Fitting a helical minibinder to an IS110 family transposase

A protein surface that mixes exposed aromatic rings with polar groups poses a double problem. A binder has to cover the rings, yet any polar group it buries along the way loses its water and needs a new partner. The target here, an IS110 family transposase from Clostridium, or possibly one domain of it, offers such a surface. All the structures and binding effects described are products of computation, with no measurement behind them.

Target sequence: MNNTLTTTLFIGIDVSSKSNYVVALDFFGNKLLSFDASNNLPGSEKIVANITSCLKENNFTHLTIAMESTSFYSWHIANTLATHDALLWLKPKIYCLNPRVICAYKKSFVDIDKTDPKDAFVIADFARVGKITSAPWKG

Starting binder sequence: SERRREILIEYRRRDEKLWEESKKKYDKYKDSGDEEILEYIKETYKKEANELKKEFYEKLAQA

Backbone model:
């Protein structure tokens, strides 16, 4: 097992015009964060503050952030998080994923346990289980 | 260092101003059905954001 994976925080972001929904998972699937943030400076600072607080309580060394590559809004939040000084020490890897791939993965949750999880959770879990095959987002 | 922190703070403020201006334009037209203006606003924002980021990285390399 790769020790880096066991100390990686996996973030899934469901991006919209008004707000971003954020879910954080550890390698073992424990949900550490689940919250809404406005799509502006106060909202992006809320995301960073929550990630930073989570890191103080845990032994994380790396950060993976995933979202769907569908909008003007997703580019902005990806760029903001990739350049934020409070997160740079975690060597953040950001992935903008094909919505069709995430949609297909989400179906596995519905079929198995009859629940309909939030898209941000599905995105975070896709990253956590190592299904991302694309290169990190570069801008 | 204090100089690096000042550079990062300035970048964040300028980047957020650029975003707010670009989002305002985009949101004005997002229900218009005009795909060409929306694509233009998006590509212009990306270009300007990348230029700002390049400026920021050059300043950090000198700090």
């Amino acid at each position: 097992m790769n020790n880096t994976l066991t100390t990686t925080l996996f973030i899934g972001i469901d991006v919209s015009s008004k707000s971003n929904y954020v879910v954080a998972l550890d390698f073992f699937g424990n949900k550490l964060l689940s919250f809404d943030a406005s799509n502006n400076l106060p909202g992006s600072e809320k995301i960073v503050a929550n990630i930073t607080s989570c890191l103080k309580e845990n032994n994380f060394t790396h950060l993976t952030i995933a979202m769907e590559s569908t909008s003007f809004y997703s580019w902005h939040i990806a760029n903001t998080l990739a350049t934020h000084d409070a997160l740079l020490w975690l060597k953040p890897k950001i992935y903008c994923l094909n919505p069709r791939v995430i949609c297909a993965y989400k179906k596995s949750f519905v079929d198995i346990d009859k629940t309909d999880p939030k898209d941000a959770f599905v995105i975070a879990d896709f990253a956590r289980v190592g299904k991302i095959t694309s290169a990190p987002w570069k801008g | 260092s204090e100089r690096r922190r000042e550079i990062l703070i300035e970048y964040r403020r300028r980047d957020e101003k650029l975003w707010e201006e670009s989002k305002k334009k985009y949101d004005k037209y997002k229900d218009s059905g005009d795909e060409e203006i929306l694509e233009y606003i998006k590509e212009t924002y990306k270009k300007e954001a990348n230029e700002l980021k390049k400026e920021f990285y050059e300043k950090l390399a000198q700090a």

The binder has 63 residues and meets the target with two helices. The site includes the target's aromatic Phe72, Tyr73, Trp75 and His76, its loop residues Ser17 and Asn39, and its acidic Glu45 and Asp85. Every swap is made in the binder, and each variant is compared with the baseline, the best design up to that point.

With tyrosine in place of Asn50, on the second helix, computed binding goes down. Asn50 rests against the target's Trp75, whereas the tyrosine finds no lasting partner, and the hydrogen bond from the binder's Trp19 to the target's His76 disappears. The ring may be too large to sit where the small amide does.

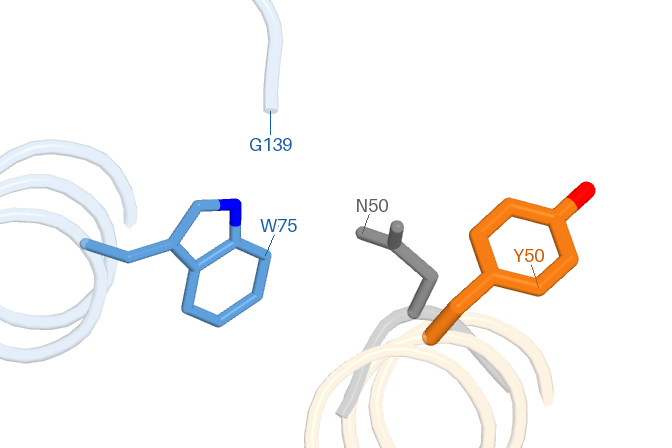
Tyrosine in place of Asn50 near the target's Trp75, with the old side chain gray, the new one orange and target residues blue. Dashes in these pictures mark polar contacts in a single prediction; the description keeps to bonds found in a majority of the models.

Glutamine in place of Glu16, on the first helix, is predicted to bind worse. Both side chains lie against the target's Leu41, but only glutamate hydrogen-bonds to its backbone. A charged carboxylate is a stronger acceptor than a neutral amide, which plausibly explains the difference.

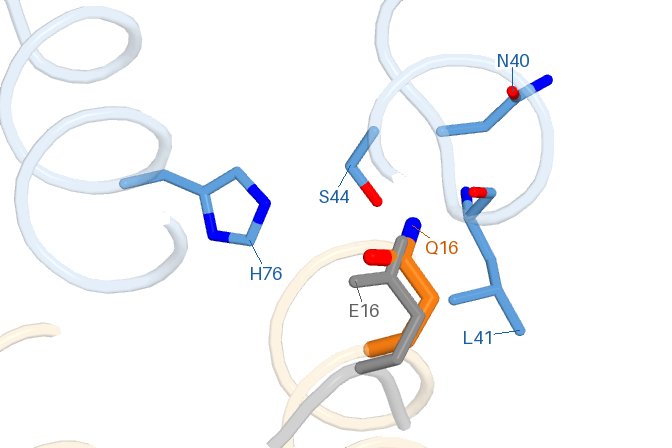
Glutamine in place of Glu16, with the target's Asn40, Leu41, Ser44 and His76.

Arginine in place of Lys46, on the second helix, comes out behind in the prediction. It keeps the positive charge and the contact with the target's Trp75, so the local contact does not explain the loss. Farther off, the binder's Trp19 and Lys23 lose hydrogen bonds while others form, hinting that the broader arginine shifts the fit.

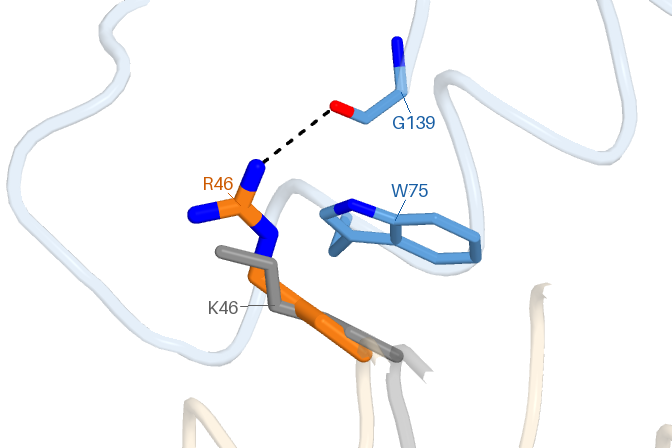
Arginine in place of Lys46, beside the target's Trp75.

When glutamine in place of Glu16 is combined with arginine in place of Lys46, predicted affinity falls. The arginine still reaches the target's Trp75, and the glutamine again lacks the bond to the backbone of the target's Leu41. Neither swap rescues the other.

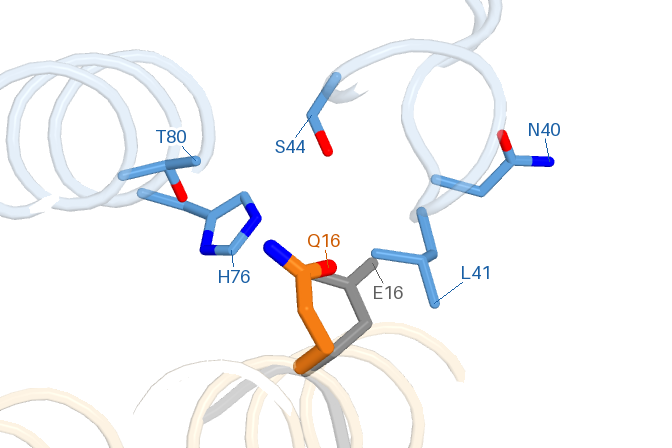
Glutamine in place of Glu16 in the paired variant, with the target's Asn40, Leu41 and His76.

Valine in place of Lys17, on the first helix, leaves computed binding about level. Neither side chain has a lasting contact with the target. The binder's Lys23 moves its hydrogen bond from the backbone of the target's Ser17 to that of Asn39, apparently at little cost. The starting design remains the baseline.

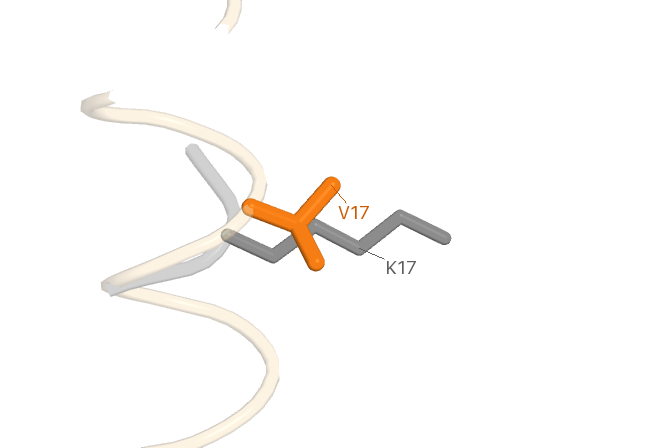
Valine in place of Lys17, with no target residue close enough to be drawn.

A variant with glutamate in place of Tyr11 and tyrosine in place of Lys23, both on the first helix, is predicted to bind far worse. Tyr11 hydrogen-bonds to the target's Asn79 and leans on Thr83, and glutamate does neither. Tyr23 keeps lysine's links to the target's Ser17 and Tyr73 but loses Asn39 and Phe72, while the binder's nearby Asp27 and Lys30 lose their hydrogen bonds. Either swap could be responsible, or both.

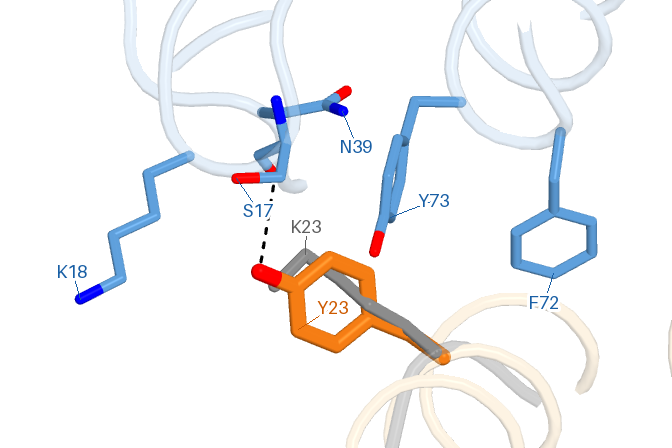
Tyrosine in place of Lys23, among the target's Ser17, Asn39, Phe72 and Tyr73.

Glutamine in place of Ser22 together with histidine in place of Tyr45, one on each helix, makes little difference to predicted affinity. Gln22 only grazes the target's Phe72, which serine contacts steadily. His45 gives up tyrosine's hydrogen bond to the target's His76 but still meets Phe72 and Trp75, so a ring against those rings may be what matters most here. The pair is not kept.

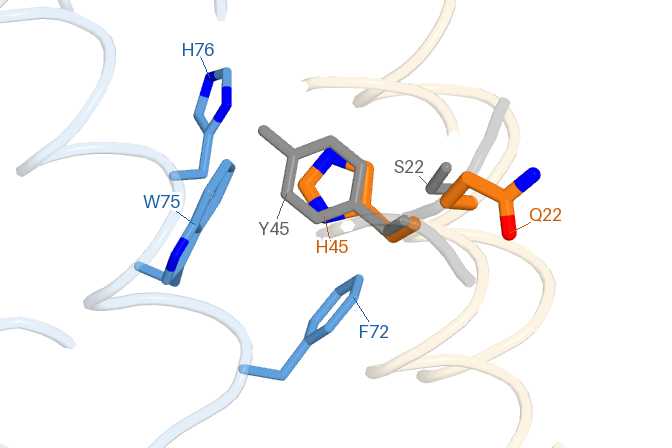
Glutamine in place of Ser22 and histidine in place of Tyr45, with the target's Phe72, Trp75 and His76.

With aspartate in place of Lys46, computed binding goes down sharply. Contact with the target's Trp75 vanishes, and the binder's Trp19 and Tyr45 both stop hydrogen-bonding to the target's His76. Lysine can lay a long aliphatic chain and a positive charge against a tryptophan ring, and aspartate offers neither. Given the arginine result, lysine's slender shape probably counts as well.

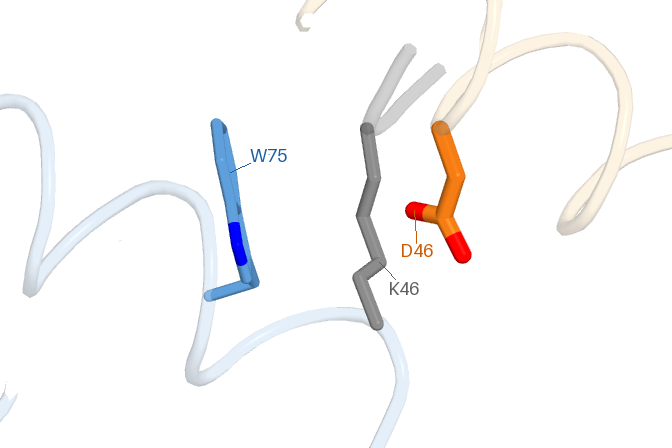
Aspartate in place of Lys46, near the target's Trp75.

Glutamine in place of Trp19, on the first helix, is far less likely to bind, by the model. Trp19 nestles among the target's Phe72, Tyr73 and His76 and hydrogen-bonds to the last. The variant cannot be placed reliably on the target, so its contacts are unknown. The likely reason is that glutamine, although it can donate a hydrogen bond, cannot replace the broad indole surface.

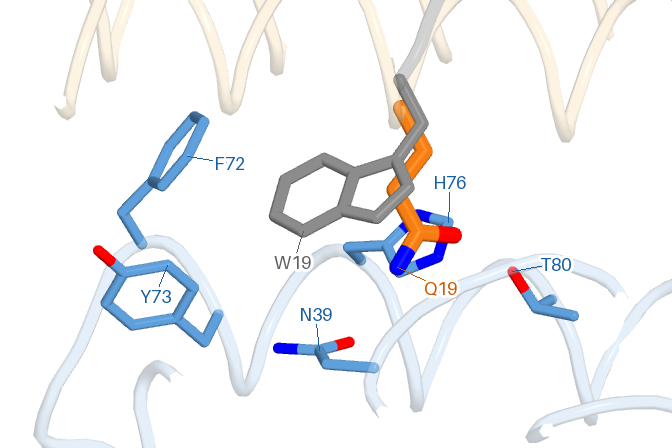
Glutamine in place of Trp19, laid onto the earlier design's pose, with the target's Asn39, Phe72, Tyr73 and His76.

Isoleucine in place of Tyr26, further along that helix, comes out behind in the prediction. Tyrosine spans the target's Phe72 and Tyr73, while isoleucine reaches only Phe72, and the binder's Asp27 loses its hydrogen bond to the same Tyr73. A short, branched side chain seems unable to cover both rings.

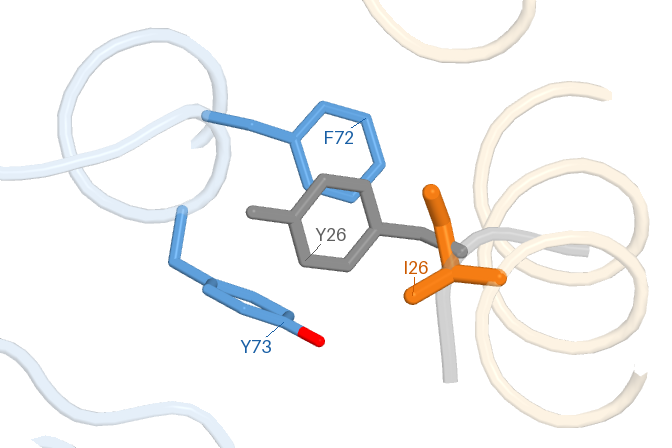
Isoleucine in place of Tyr26, beside the target's Phe72 and Tyr73.

Predicted affinity falls with glutamate in place of Asp15, on the first helix. Aspartate merely brushes the target's Asn79 and Thr80, whereas the longer glutamate hydrogen-bonds to His76. Meanwhile the binder's Trp19 loses its bond to that histidine, and its Lys30 lets go of the target's Ser17. The new bond may simply displace existing ones.

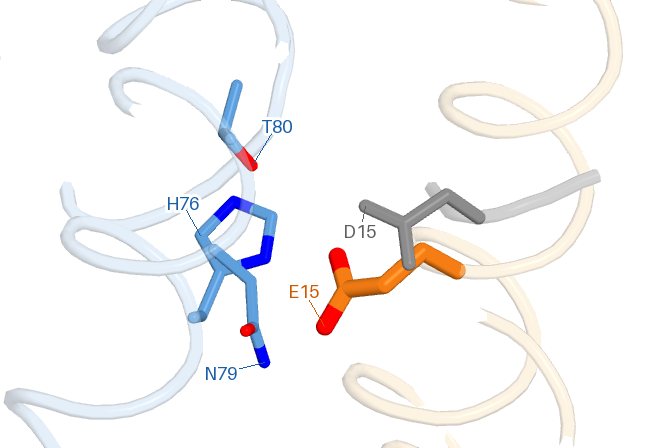
Glutamate in place of Asp15, with the target's His76, Asn79 and Thr80.

Phenylalanine in place of Asn50 is predicted to bind worse. Like tyrosine, it fails to hold the contact with the target's Trp75, and the target's His76 again bonds to the binder's Glu16 instead of Trp19. The shared result points to the bulk of the ring more than to tyrosine's hydroxyl.

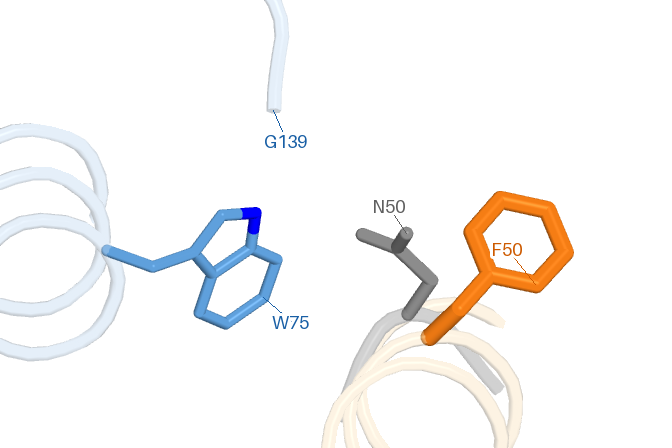
Phenylalanine in place of Asn50, near the target's Trp75.

Leucine in place of Tyr26 comes out far behind in the prediction. It keeps the target's Phe72 and loses Tyr73, and the binder's Ser22 also slips off Phe72. Hydrophobicity alone appears insufficient here, though the contacts do not clearly show why leucine fares worse than isoleucine.

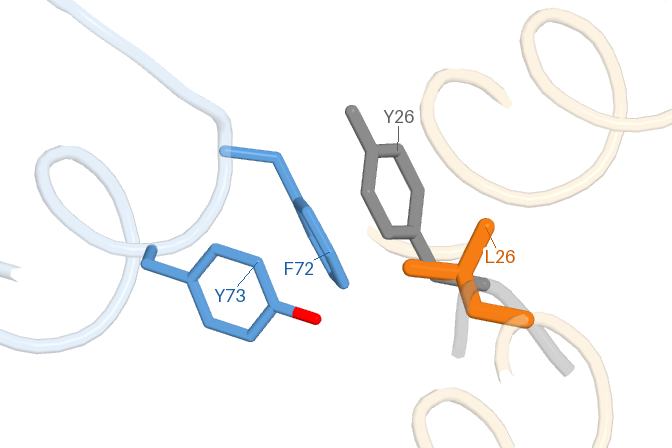
Leucine in place of Tyr26, beside the target's Phe72 and Tyr73.

With glutamate in place of Lys42 and tyrosine in place of Phe56, both on the second helix, computed binding goes up sharply. Lys42 only lies against the target's Phe72. Glutamate keeps that contact and adds hydrogen bonds to the target's Ser71 and the Phe72 backbone, where a carboxylate can accept bonds that lysine cannot. Tyr56 comes just within reach of the target's Thr83, which phenylalanine does not engage. The contacts suggest glutamate contributes more, but neither swap is tested alone. This variant becomes the baseline.

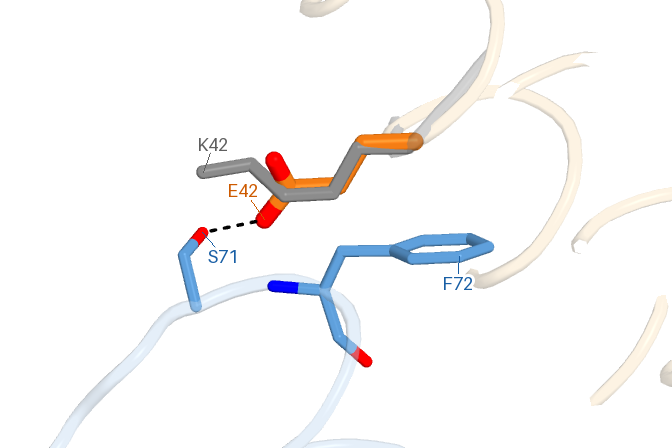
Glutamate in place of Lys42, with the target's Ser71 and Phe72.

Glutamine in place of Glu20, on the first helix, is predicted to bind better. The glutamate has no lasting partner, while glutamine hydrogen-bonds to the backbone of the target's Asn39. An amide can donate to a backbone carbonyl and a carboxylate cannot, which would account for the gain. Gln20 joins the baseline.

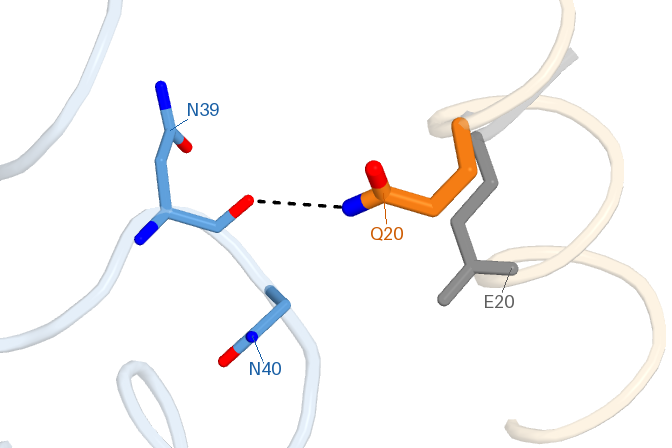
Glutamine in place of Glu20, with the target's Asn39 and Asn40.

Aspartate in place of Glu16 with isoleucine in place of Tyr56 comes out roughly even in the prediction. Aspartate preserves glutamate's contacts with the target's Asn40 and Leu41, including the backbone bond, consistent with the carboxylate mattering more than chain length. Isoleucine loses the light touch on the target's Thr83. The baseline is unchanged.

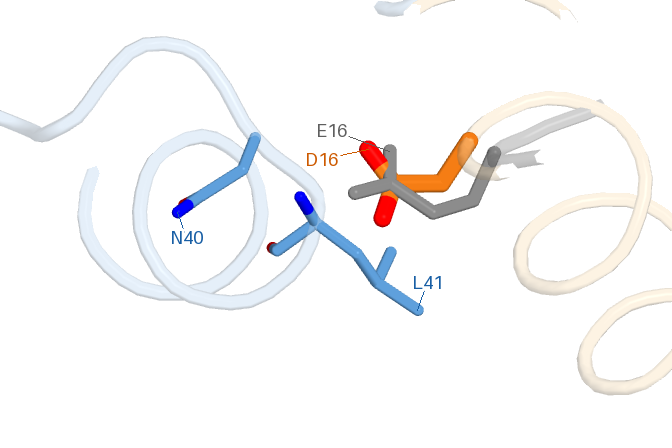
Aspartate in place of Glu16, with the target's Asn40 and Leu41.

With alanine in place of Leu8, early in the first helix, predicted affinity rises. Both side chains contact the target's Asp85, and the binder's Tyr56 now hydrogen-bonds to the backbone of the target's Thr83. Removing hydrophobic bulk beside a charged group may let this end of the binder settle more comfortably. Ala8 is carried into the baseline.

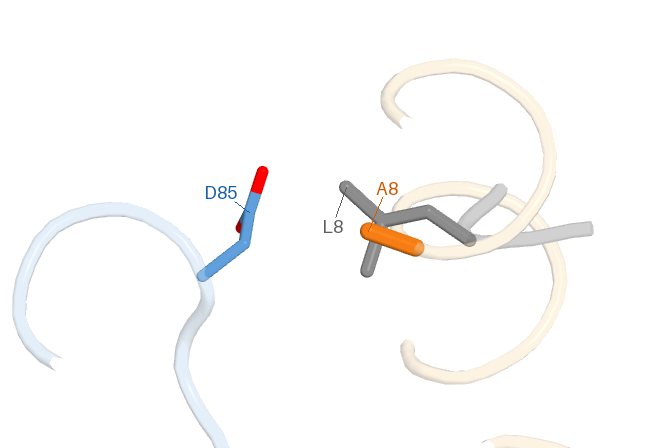
Alanine in place of Leu8, beside the target's Asp85.

Asparagine in place of Asp27, on the first helix, is about as likely to bind as the baseline, by the model. The hydrogen bond to the target's Tyr73 fades to a glancing contact, and other contacts come and go. That bond appears dispensable, but the swap brings no advantage and is not kept.

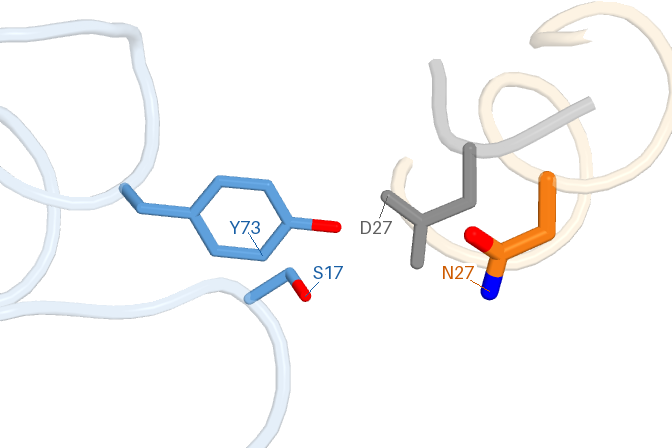
Asparagine in place of Asp27, with the target's Ser17 and Tyr73.

Leucine in place of Glu16 together with arginine in place of Tyr26 is predicted to bind far worse. Leucine still touches the target's Leu41 but loses Asn40 and the backbone bond, and arginine keeps the target's Phe72 but loses Tyr73. The binder's Arg12 and Gln20 also shed hydrogen bonds. Both swaps echo earlier losses at these positions, and their shares cannot be separated.

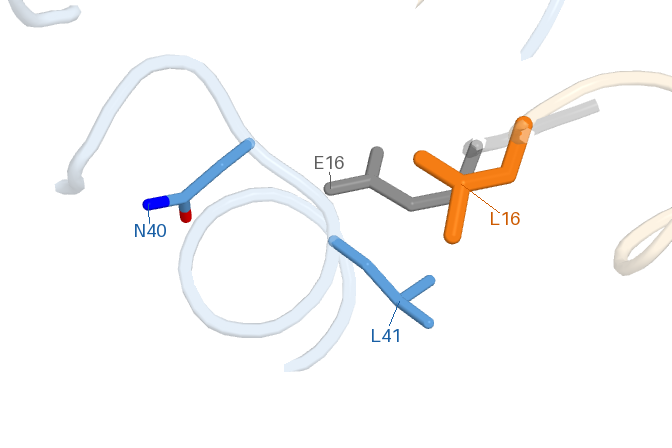
Leucine in place of Glu16, with the target's Asn40 and Leu41.

The best design overall carries Ala8, Gln20, Glu42 and Tyr56. It is predicted to bind far better than the starting design, and its interface is modelled with confidence.

Final binder sequence: SERRREIAIEYRRRDEKLWQESKKKYDKYKDSGDEEILEYIEETYKKEANELKKEYYEKLAQA

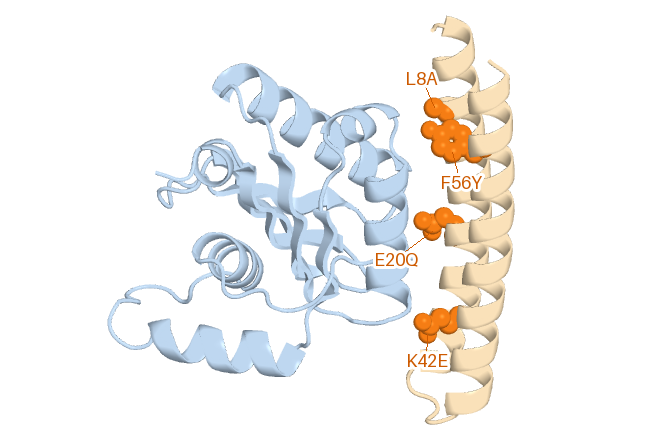
The final complex, with the target pale blue, the binder pale orange and side chains that differ from the start as orange spheres.

For this target, the predictions favor an aromatic core: the binder's Trp19 and Tyr26 across the target's Phe72 and Tyr73, and a ring at binder position 45 against the target's Phe72 and Trp75. Beside that tryptophan they prefer the binder's Lys46 and compact Asn50. Around the core they favor polar groups matched to the target's backbone, with a carboxylate at binder position 16 for Leu41 and an amide at 20 for Asn39. Glu42 and Tyr56, favored as a pair, reach the target's Ser71 and Thr83 respectively. Near the target's Asp85, alanine is preferred to leucine at binder position 8, while the binder's Arg12, never varied, forms salt bridges with the target's Glu45 and Asp85.

The predictions argue against giving up the rings at binder positions 19 and 26, adding one at 50, placing aspartate or arginine at 46, removing the charge at 16, lengthening Asp15 to glutamate, or replacing Tyr11 and Lys23 together with glutamate and tyrosine.